# Changing an antibody Fv against the RNA-binding protein Hfq

Target, Hfq: MKATYNIQDYFLNQLRKDSVPTTVFLISGYQLRGLIKSFDNFTVILESEGKQQLIYKHAISTFAPARNVTLYEQETETEEVTR

Starting Fv, numbered sequentially along each chain: VH: EVQLQESGPSLVKPSQTLSLTCSVTGDSITNGLWSWIRKFPGNKLEYMGYIHNEIFKNYHPSLKSRISITRDTSKNQYYLQLNSVTTEDTATYYCASALGDVWGAGTTVTVSS VL: DIVLTQSPATLSVTPGDSVSLSCRASQSVFLFFHWYQQKSHESPRLLIKYKNELVSGIPSRFSGSGSGTDFTLSINSVETEDFGMYFCQQTMHTTWTFGGGTKLEIK

Predicted starting complex, target first:
């Protein structure tokens, strides 16, 4: 099973789709800046001016996007349960 | 609405430690990154650093040996400590969200004998 | 450190004029570039983030443009409340820096 409503994947996908400028704060204390170009269960590709960096998710503390992502909670069982 | 307010002394003697408090209301300080910025006489702004939590902090390299930014989540406050101040540390100090969308009113600190 | 050079240092205009303020970075800052306004006795206020994104609550007469190293803040039809200091900022590189400011004043 893969839960279809993974908040992390949804969040990252919105950043990728909308090309949202994002700062990635690493657990090491470094900061990286760019656009989310791709991701999978373990990695994120961040691109800045045509140069890409592959970042392992376990090295990431926080994503700070330039603008808020709308979280789509209507995909949960809440609406189906009430019916 | 998020609001930030600086508090602390307005006068500090050279070689002492400057200690300031930022009180945050309208949001938890655990939600985001919180910074200190100062404005020198002559309108020069300097980004001093930020805190996410006790492990993840960032400081301006020129201040790294003298600066400490800490927080107290139970009081929803974060703090600036700047050691061994000189008259060159005279400035207006602001707390702000790291994205720069919310700022405190600023507090002017004079370093003088 | 990335140096941000703002020009002109002072710009004198009459309300109703349209103006452009320039900021040049010593190396590319990509999209991680922002504009602030600071009026006398007030804290800085973010106007434009990430080159050209207008901050909520800021009048639409403000706009940002540019690329990489050269950035412009435009004010279409300056109003009396717009006079004050304007600062650019970059957050691309490790040490975040501000420009020296442009003073917008009434002619």
């Amino acid at each position: 099973m893969k839960a279809t409503y993974n908040i992390q994947d949804y969040f990252l996908n919105q950043l990728r789709k909308d090309s949202v400028p994002t700062t990635v704060f690493l657990i090491s204390g470094y900061q990286l800046r760019g656009l989310i170009k791709s991701f999978d269960n373990f990695t994120v590709i961040l691109e800045s001016e045509g140069k890409q960096q592959l970042i392992y998710k376990h090295a990431i503390s926080t994503f700070a996007p330039a603008r808020n992502v709308t979280l789509y909670e209507q995909e949960t069982e809440t609406e189906e349960v009430t019916r | 609405e998020v609001q930030l307010q600086e508090s602390g002394p307005s006068l500090v003697k050279p070689s002492q430690t400057l200690s300031l408090t930022c009180s945050v209301t309208g949001d938890s300080i655990t939600n985001g990154l919180w910074s200190w910025i100062r404005k020198f006489p002559g309108n020069k702004l300097e980004y001093m650093g930020y805190i996410h939590n006790e492990i993840f902090k960032n400081y301006h390299p020129s201040l790294k040996s003298r600066i400490s930014i800490t927080r107290d989540t139970s009081k929803n406050q974060y703090y600036l400590q700047l050691n061994s101040v000189t008259t060159e540390d005279t400035a207006t100090y602001y707390c702000a969200s790291a994205l720069g969308d919310v700022w405190g009113a600023g507090t002017t600190v004079t370093v003088s004998s | 450190d990335i140096v941000l050079t703002q020009s002109p240092a002072t710009l004198s205009v009459t309300p109703g004029d349209s103006v452009s303020l320039s900021c040049r970075a010593s190396q590319s800052v990509f999209l991680f570039f922002h504009w602030y306004q600071q009026k006398s006795h007030e804290s800085p206020r973010l106007l434009i983030k990430y080159k050209n994104e207008l901050v909520s609550g800021i009048p639409s007469r403000f706009s940002g443009s540019g690329s990489g190293t050269d950035f412009t803040l435009s004010i279409n039809s300056v109003e009396t409340e717009d006079f004050g200091m304007y600062f650019c900022q970059q957050t691309m590189h490790t040490t975040w820096t501000f420009g020296g400011g442009t003073k917008l004043e009434i002619k």

All structures and shifts in binding were computed, not measured.

## Step 1

Heavy-chain Y50→W with light-chain M92→D likely made the Fv a looser binder than the starting design. Y50 had packed on Hfq F25 and hydrogen-bonded to Q31, while the M92 backbone had bonded to Hfq R33. The variant could not be placed reliably, and neither change could be singled out. Both were dropped.

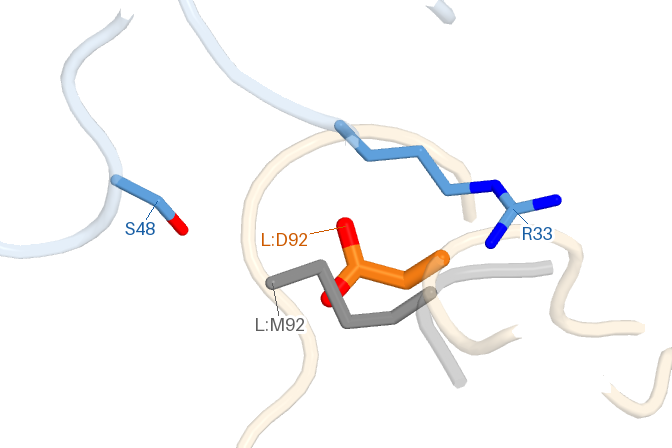
Light-chain M92→D near Hfq R33 and S48, overlaid on the earlier pose, with the old side chain gray, the new orange and the target blue. Dashes in these pictures mark polar contacts in a single prediction; the description keeps to bonds found in a majority of the models.

## Step 2

The light-chain F30→L variant was predicted to bind less avidly than the working design. In CDR-L1, F30 had rested against Hfq L35, S48 and E49. No dependable pose emerged with leucine, suggesting that this patch needed the broad, flat ring. F30 stayed.

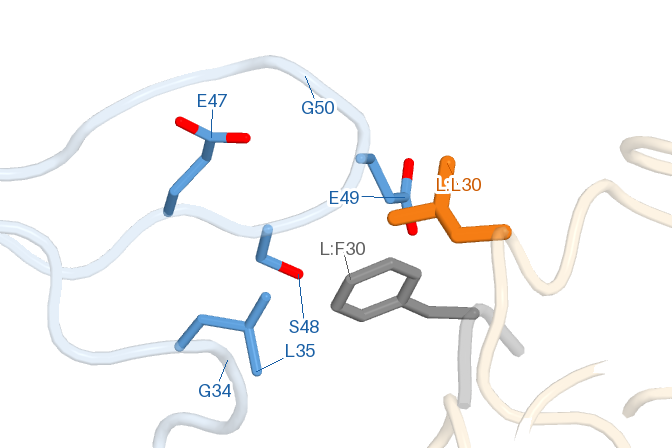
Light-chain F30→L beside Hfq L35, S48 and E49.

## Step 3

With heavy-chain H52→Y and light-chain F32→W and T91→I, predicted binding was compromised. H52 had hydrogen-bonded to Hfq T62, F32 had covered Hfq P21, T22, R33 and G34, and the T91 backbone had bonded to Hfq R33. Each replacement was bulkier, so crowding was plausible, but the pose was too uncertain to tell. None was kept.

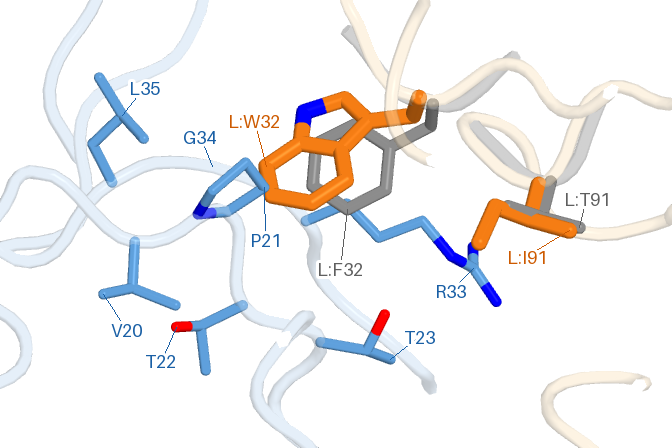
Light-chain F32→W and T91→I, overlaid on the earlier pose near Hfq P21, T22, R33 and G34.

## Step 4

Light-chain T94→E was compared with the working design, and the variant was predicted to bind tighter. The CDR-L3 threonine had only grazed Hfq R33. Glutamate, longer and negatively charged, formed a salt bridge with that arginine, which probably explained the gain. E94 was carried forward.

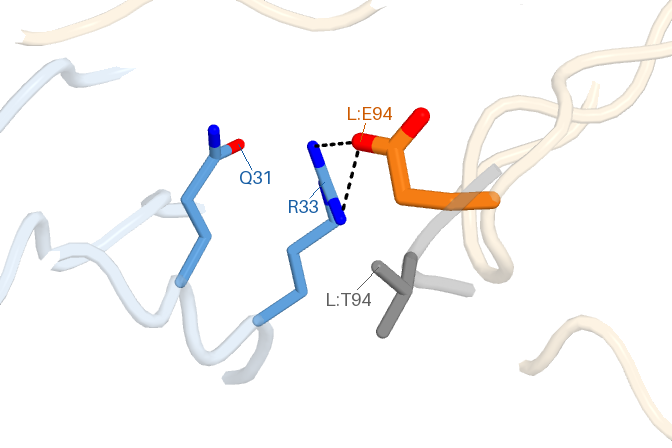
Light-chain T94→E with Hfq Q31 and R33.

## Step 5

Against the working design, heavy-chain I55→R with light-chain E53→W likely won on binding. In CDR-H2, I55 had made no lasting contact, whereas arginine hydrogen-bonded to the backbone of Hfq I27. In CDR-L2, tryptophan gave up the glutamate's salt bridge to Hfq R67 and spread across V20, P21, A66 and R67, a largely nonpolar loop surface suited to a wide ring. Both were kept, though this step could not divide the credit.

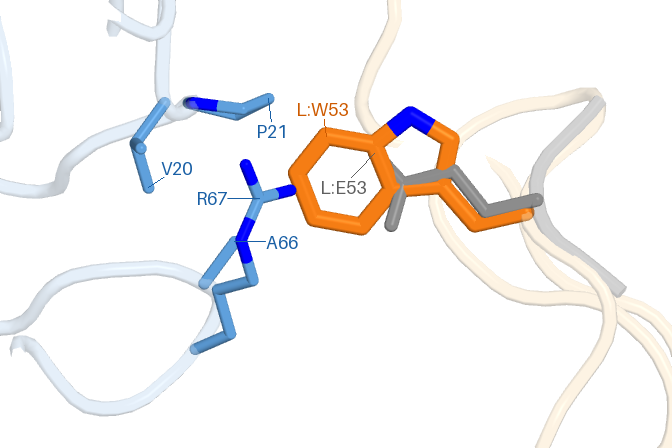
Light-chain E53→W against Hfq V20, P21, A66 and R67.

## Step 6

The Fv was changed by light-chain T91→S, and what followed was a predicted impairment of binding. Serine preserved the backbone hydrogen bond to Hfq R33, but the salt bridge from light-chain E94 to R33 disappeared. Removing the methyl group may have let CDR-L3 shift. The working design retained T91.

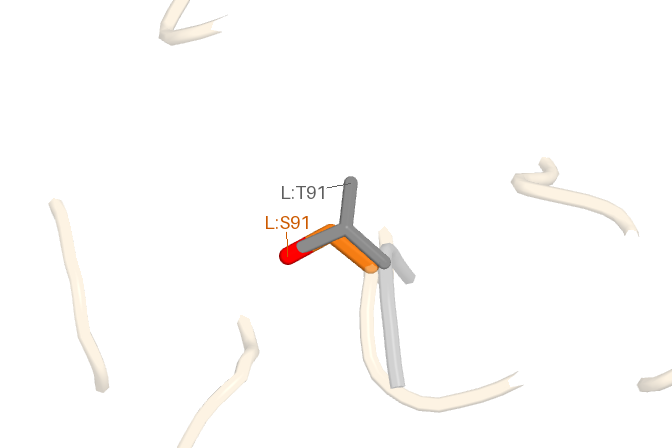
Light-chain T91→S, with no Hfq residue close enough to draw.

## Step 7

Heavy-chain H52→F with light-chain T91→S and W96→F likely made the Fv a tighter binder than the working design. F52 lost the histidine's hydrogen bond to Hfq T62 but packed on both T62 and F25, a reasonable match for a nonpolar ring. S91 still bonded to Hfq R33 through its backbone, F96 still lay against R33, and heavy-chain Y50 gained a hydrogen bond to it.

All three were adopted. Since T91→S alone had been unfavorable, the gain presumably came from the other changes or from the combination.

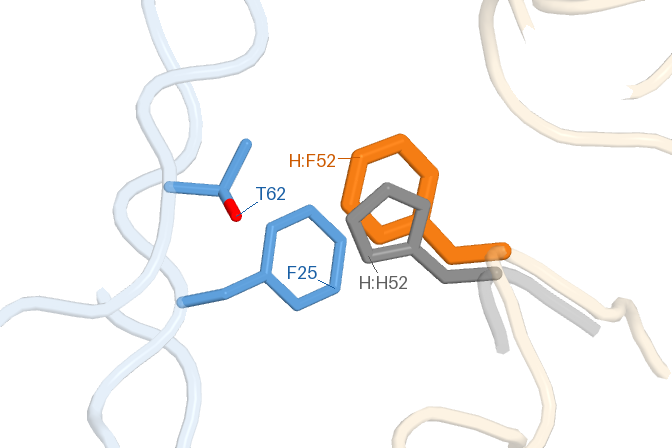
Heavy-chain H52→F beside Hfq F25 and T62.

## Step 8

The light-chain W53→E variant was expected to bind less avidly than the working design. This reversal restored the salt bridge to Hfq R67 but surrendered the packing across V20, P21, A66 and R67. Made alone, it suggested that covering the patch was worth more than pairing with an exposed charge. W53 stayed.

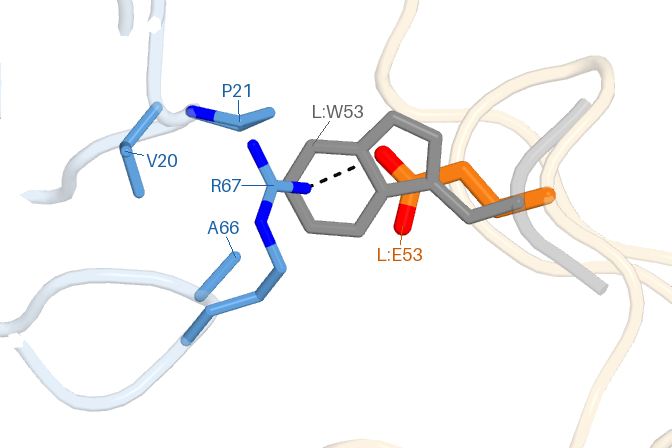
Light-chain W53→E near Hfq V20, P21, A66 and R67.

## Step 9

With light-chain W53→Y, S91→E and F96→W, predicted binding was severely compromised. W53 had covered the patch around Hfq P21 and A66, while S91 and F96 had both engaged Hfq R33. The variant had no trustworthy pose, so the contacts could not explain the size of the drop. All three were discarded.

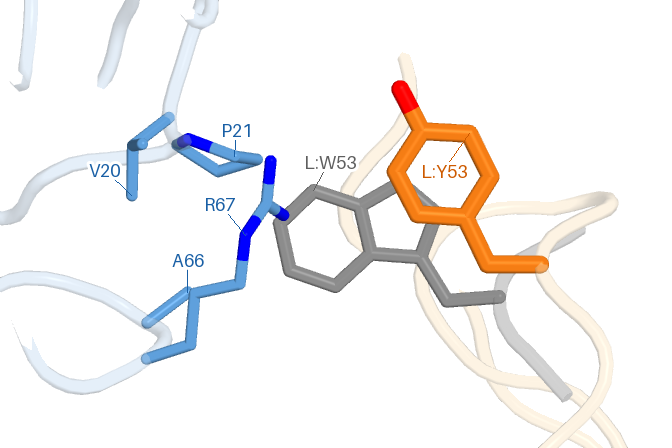
Light-chain W53→Y near Hfq V20, P21, A66 and R67.

## Step 10

Light-chain W53→G with M92→Y was set against the working design, and the variant was predicted to bind far more weakly. M92 had only brushed Hfq R33 and S48. Tyrosine packed on Hfq R33 and E49, hydrogen-bonded to E49, and bonded to R33 through its backbone. However, glycine left the tryptophan's patch bare, and light-chain E94 lost its salt bridge. These losses apparently outweighed the new contacts, and neither change was kept.

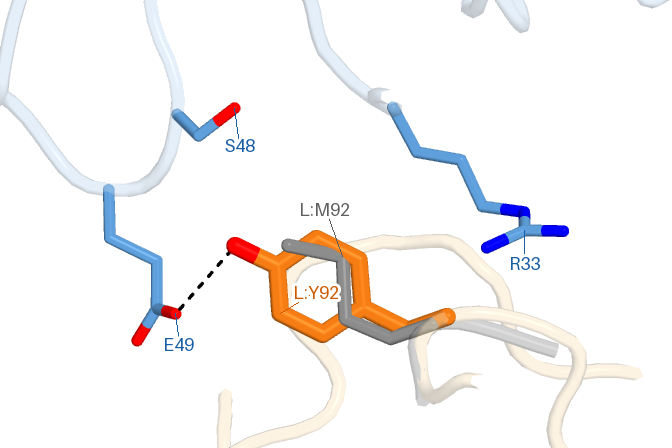
Light-chain M92→Y with Hfq R33, S48 and E49.

## Step 11

Against the working design, light-chain F30→K, L31→F and W53→V likely lost on binding by a wide margin. F30 and L31 had both packed on Hfq L35, and W53 on the nearby loops. No convincing pose was found. Removing the rings at 30 and 53 may have mattered, as in steps 2 and 8, but blame could not be apportioned. The set was dropped.

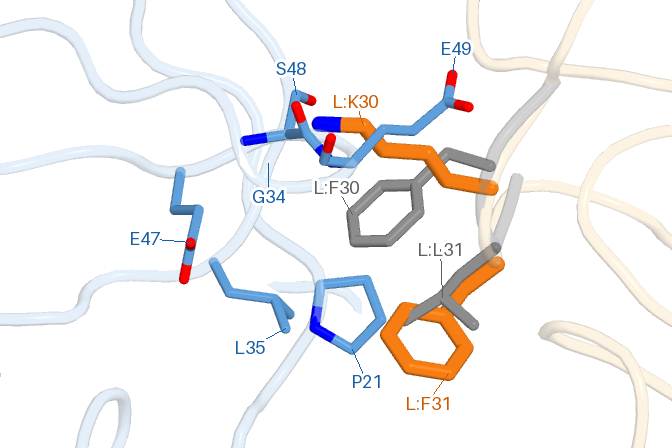
Light-chain F30→K and L31→F, overlaid on the earlier pose near Hfq P21, L35, S48 and E49.

## Step 12

The Fv was changed by light-chain F96→H, and the predicted result was impaired binding. Phenylalanine had lain against Hfq R33, which the smaller, more polar histidine hardly reached. Heavy-chain Y50 also lost its bond to R33, and heavy-chain F56 came away from Hfq L26. A larger ring probably supported the arginine better, and F96 stayed.

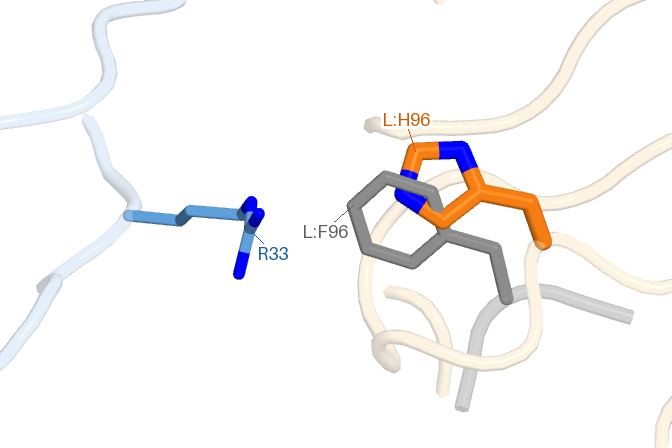
Light-chain F96→H beside Hfq R33.

## Step 13

Light-chain L31→V with F96→V likely made the Fv a much looser binder than the working design. V31 packed on Hfq P21 instead of L35, and V96 had no consistent contact with the target. Heavy-chain F56 lost Hfq L26, and light-chain W53 lost Hfq V20 and A66. Shortening both side chains seemed to unsettle the wider interface, so both changes were rejected.

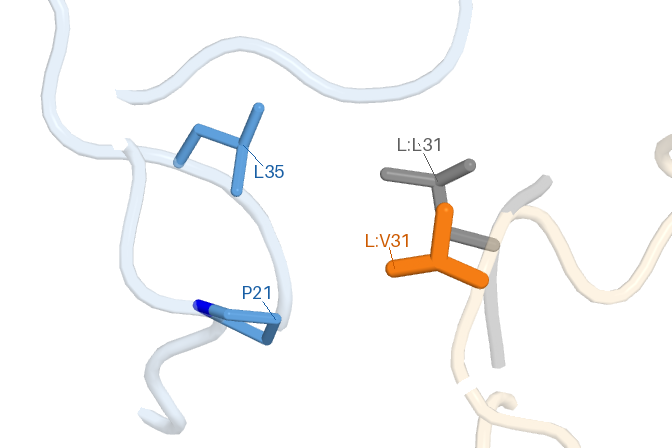
Light-chain L31→V with Hfq P21 and L35.

## Step 14

The heavy-chain Y50→W variant was predicted to bind less avidly than the working design. Tryptophan packed on Hfq F25 and Q31 but gave up the tyrosine's hydrogen bond to R33. Again heavy-chain F56 lost Hfq L26, and light-chain W53 lost Hfq V20 and A66, hinting that the larger ring had nudged the Fv out of place. Y50 stayed.

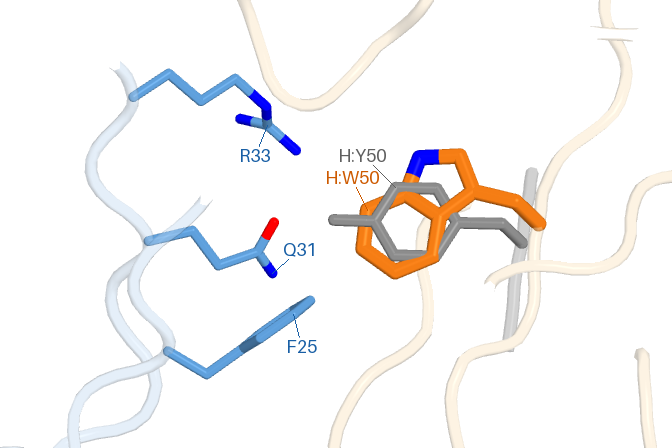
Heavy-chain Y50→W among Hfq F25, Q31 and R33.

## Step 15

With heavy-chain E54→D, predicted binding improved. Neither acid made sustained contact with Hfq from this CDR-H2 position. Heavy-chain Y50 even lost its bond to Hfq R33, and light-chain W53 lost Hfq V20, so the contacts did not account for the gain. D54 was kept.

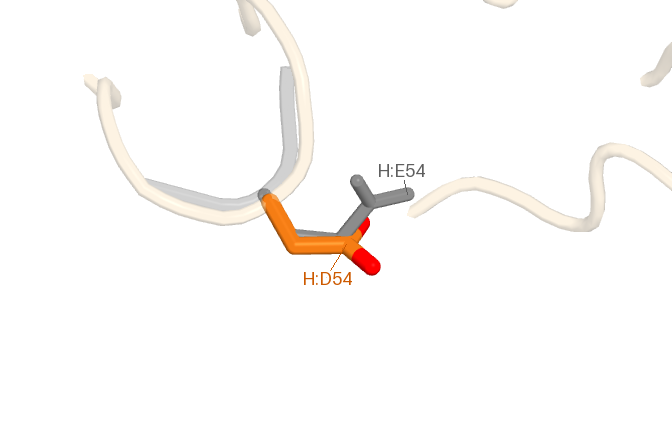
Heavy-chain E54→D, with no Hfq residue close enough to draw.

## The best design

The design from step 15 was the best overall, with a confidently modelled interface and far better predicted binding than the start. It carried heavy-chain H52→F, E54→D and I55→R, and light-chain E53→W, T91→S, T94→E and W96→F.

Final sequence: VH: EVQLQESGPSLVKPSQTLSLTCSVTGDSITNGLWSWIRKFPGNKLEYMGYIFNDRFKNYHPSLKSRISITRDTSKNQYYLQLNSVTTEDTATYYCASALGDVWGAGTTVTVSS VL: DIVLTQSPATLSVTPGDSVSLSCRASQSVFLFFHWYQQKSHESPRLLIKYKNWLVSGIPSRFSGSGSGTDFTLSINSVETEDFGMYFCQQSMHETFTFGGGTKLEIK

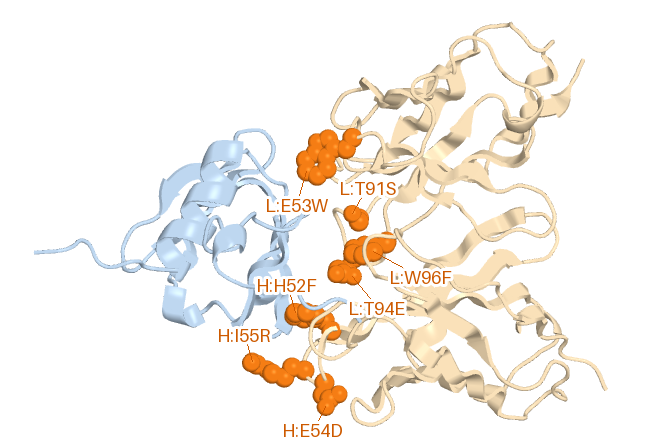
The final complex, with Hfq pale blue, the Fv pale orange and side chains that differ from the start as orange spheres.

## What Hfq wants from a binder

The predictions favored surrounding Hfq R33 with light-chain partners: glutamate at 94 for its charge, phenylalanines at 32 and 96 for packing, and backbone hydrogen bonds from 91 and 92.

Elsewhere they favored aromatic cover. Light-chain W53 and Y50 lay over Hfq P21 and A66, and light-chain F30 and L31 over Hfq L35, with light-chain S28 bonding to Hfq E49. Heavy-chain F52 and F56 shared Hfq F25 and reached T62 and S61, respectively.

They disfavored leucine at light-chain 30, histidine at light-chain 96, tryptophan at heavy-chain 50, and trading the ring at light-chain 53 for a salt bridge. Serine at light-chain 91 was favored only alongside other changes, and new contacts tended not to pay when established ones were lost across the interface.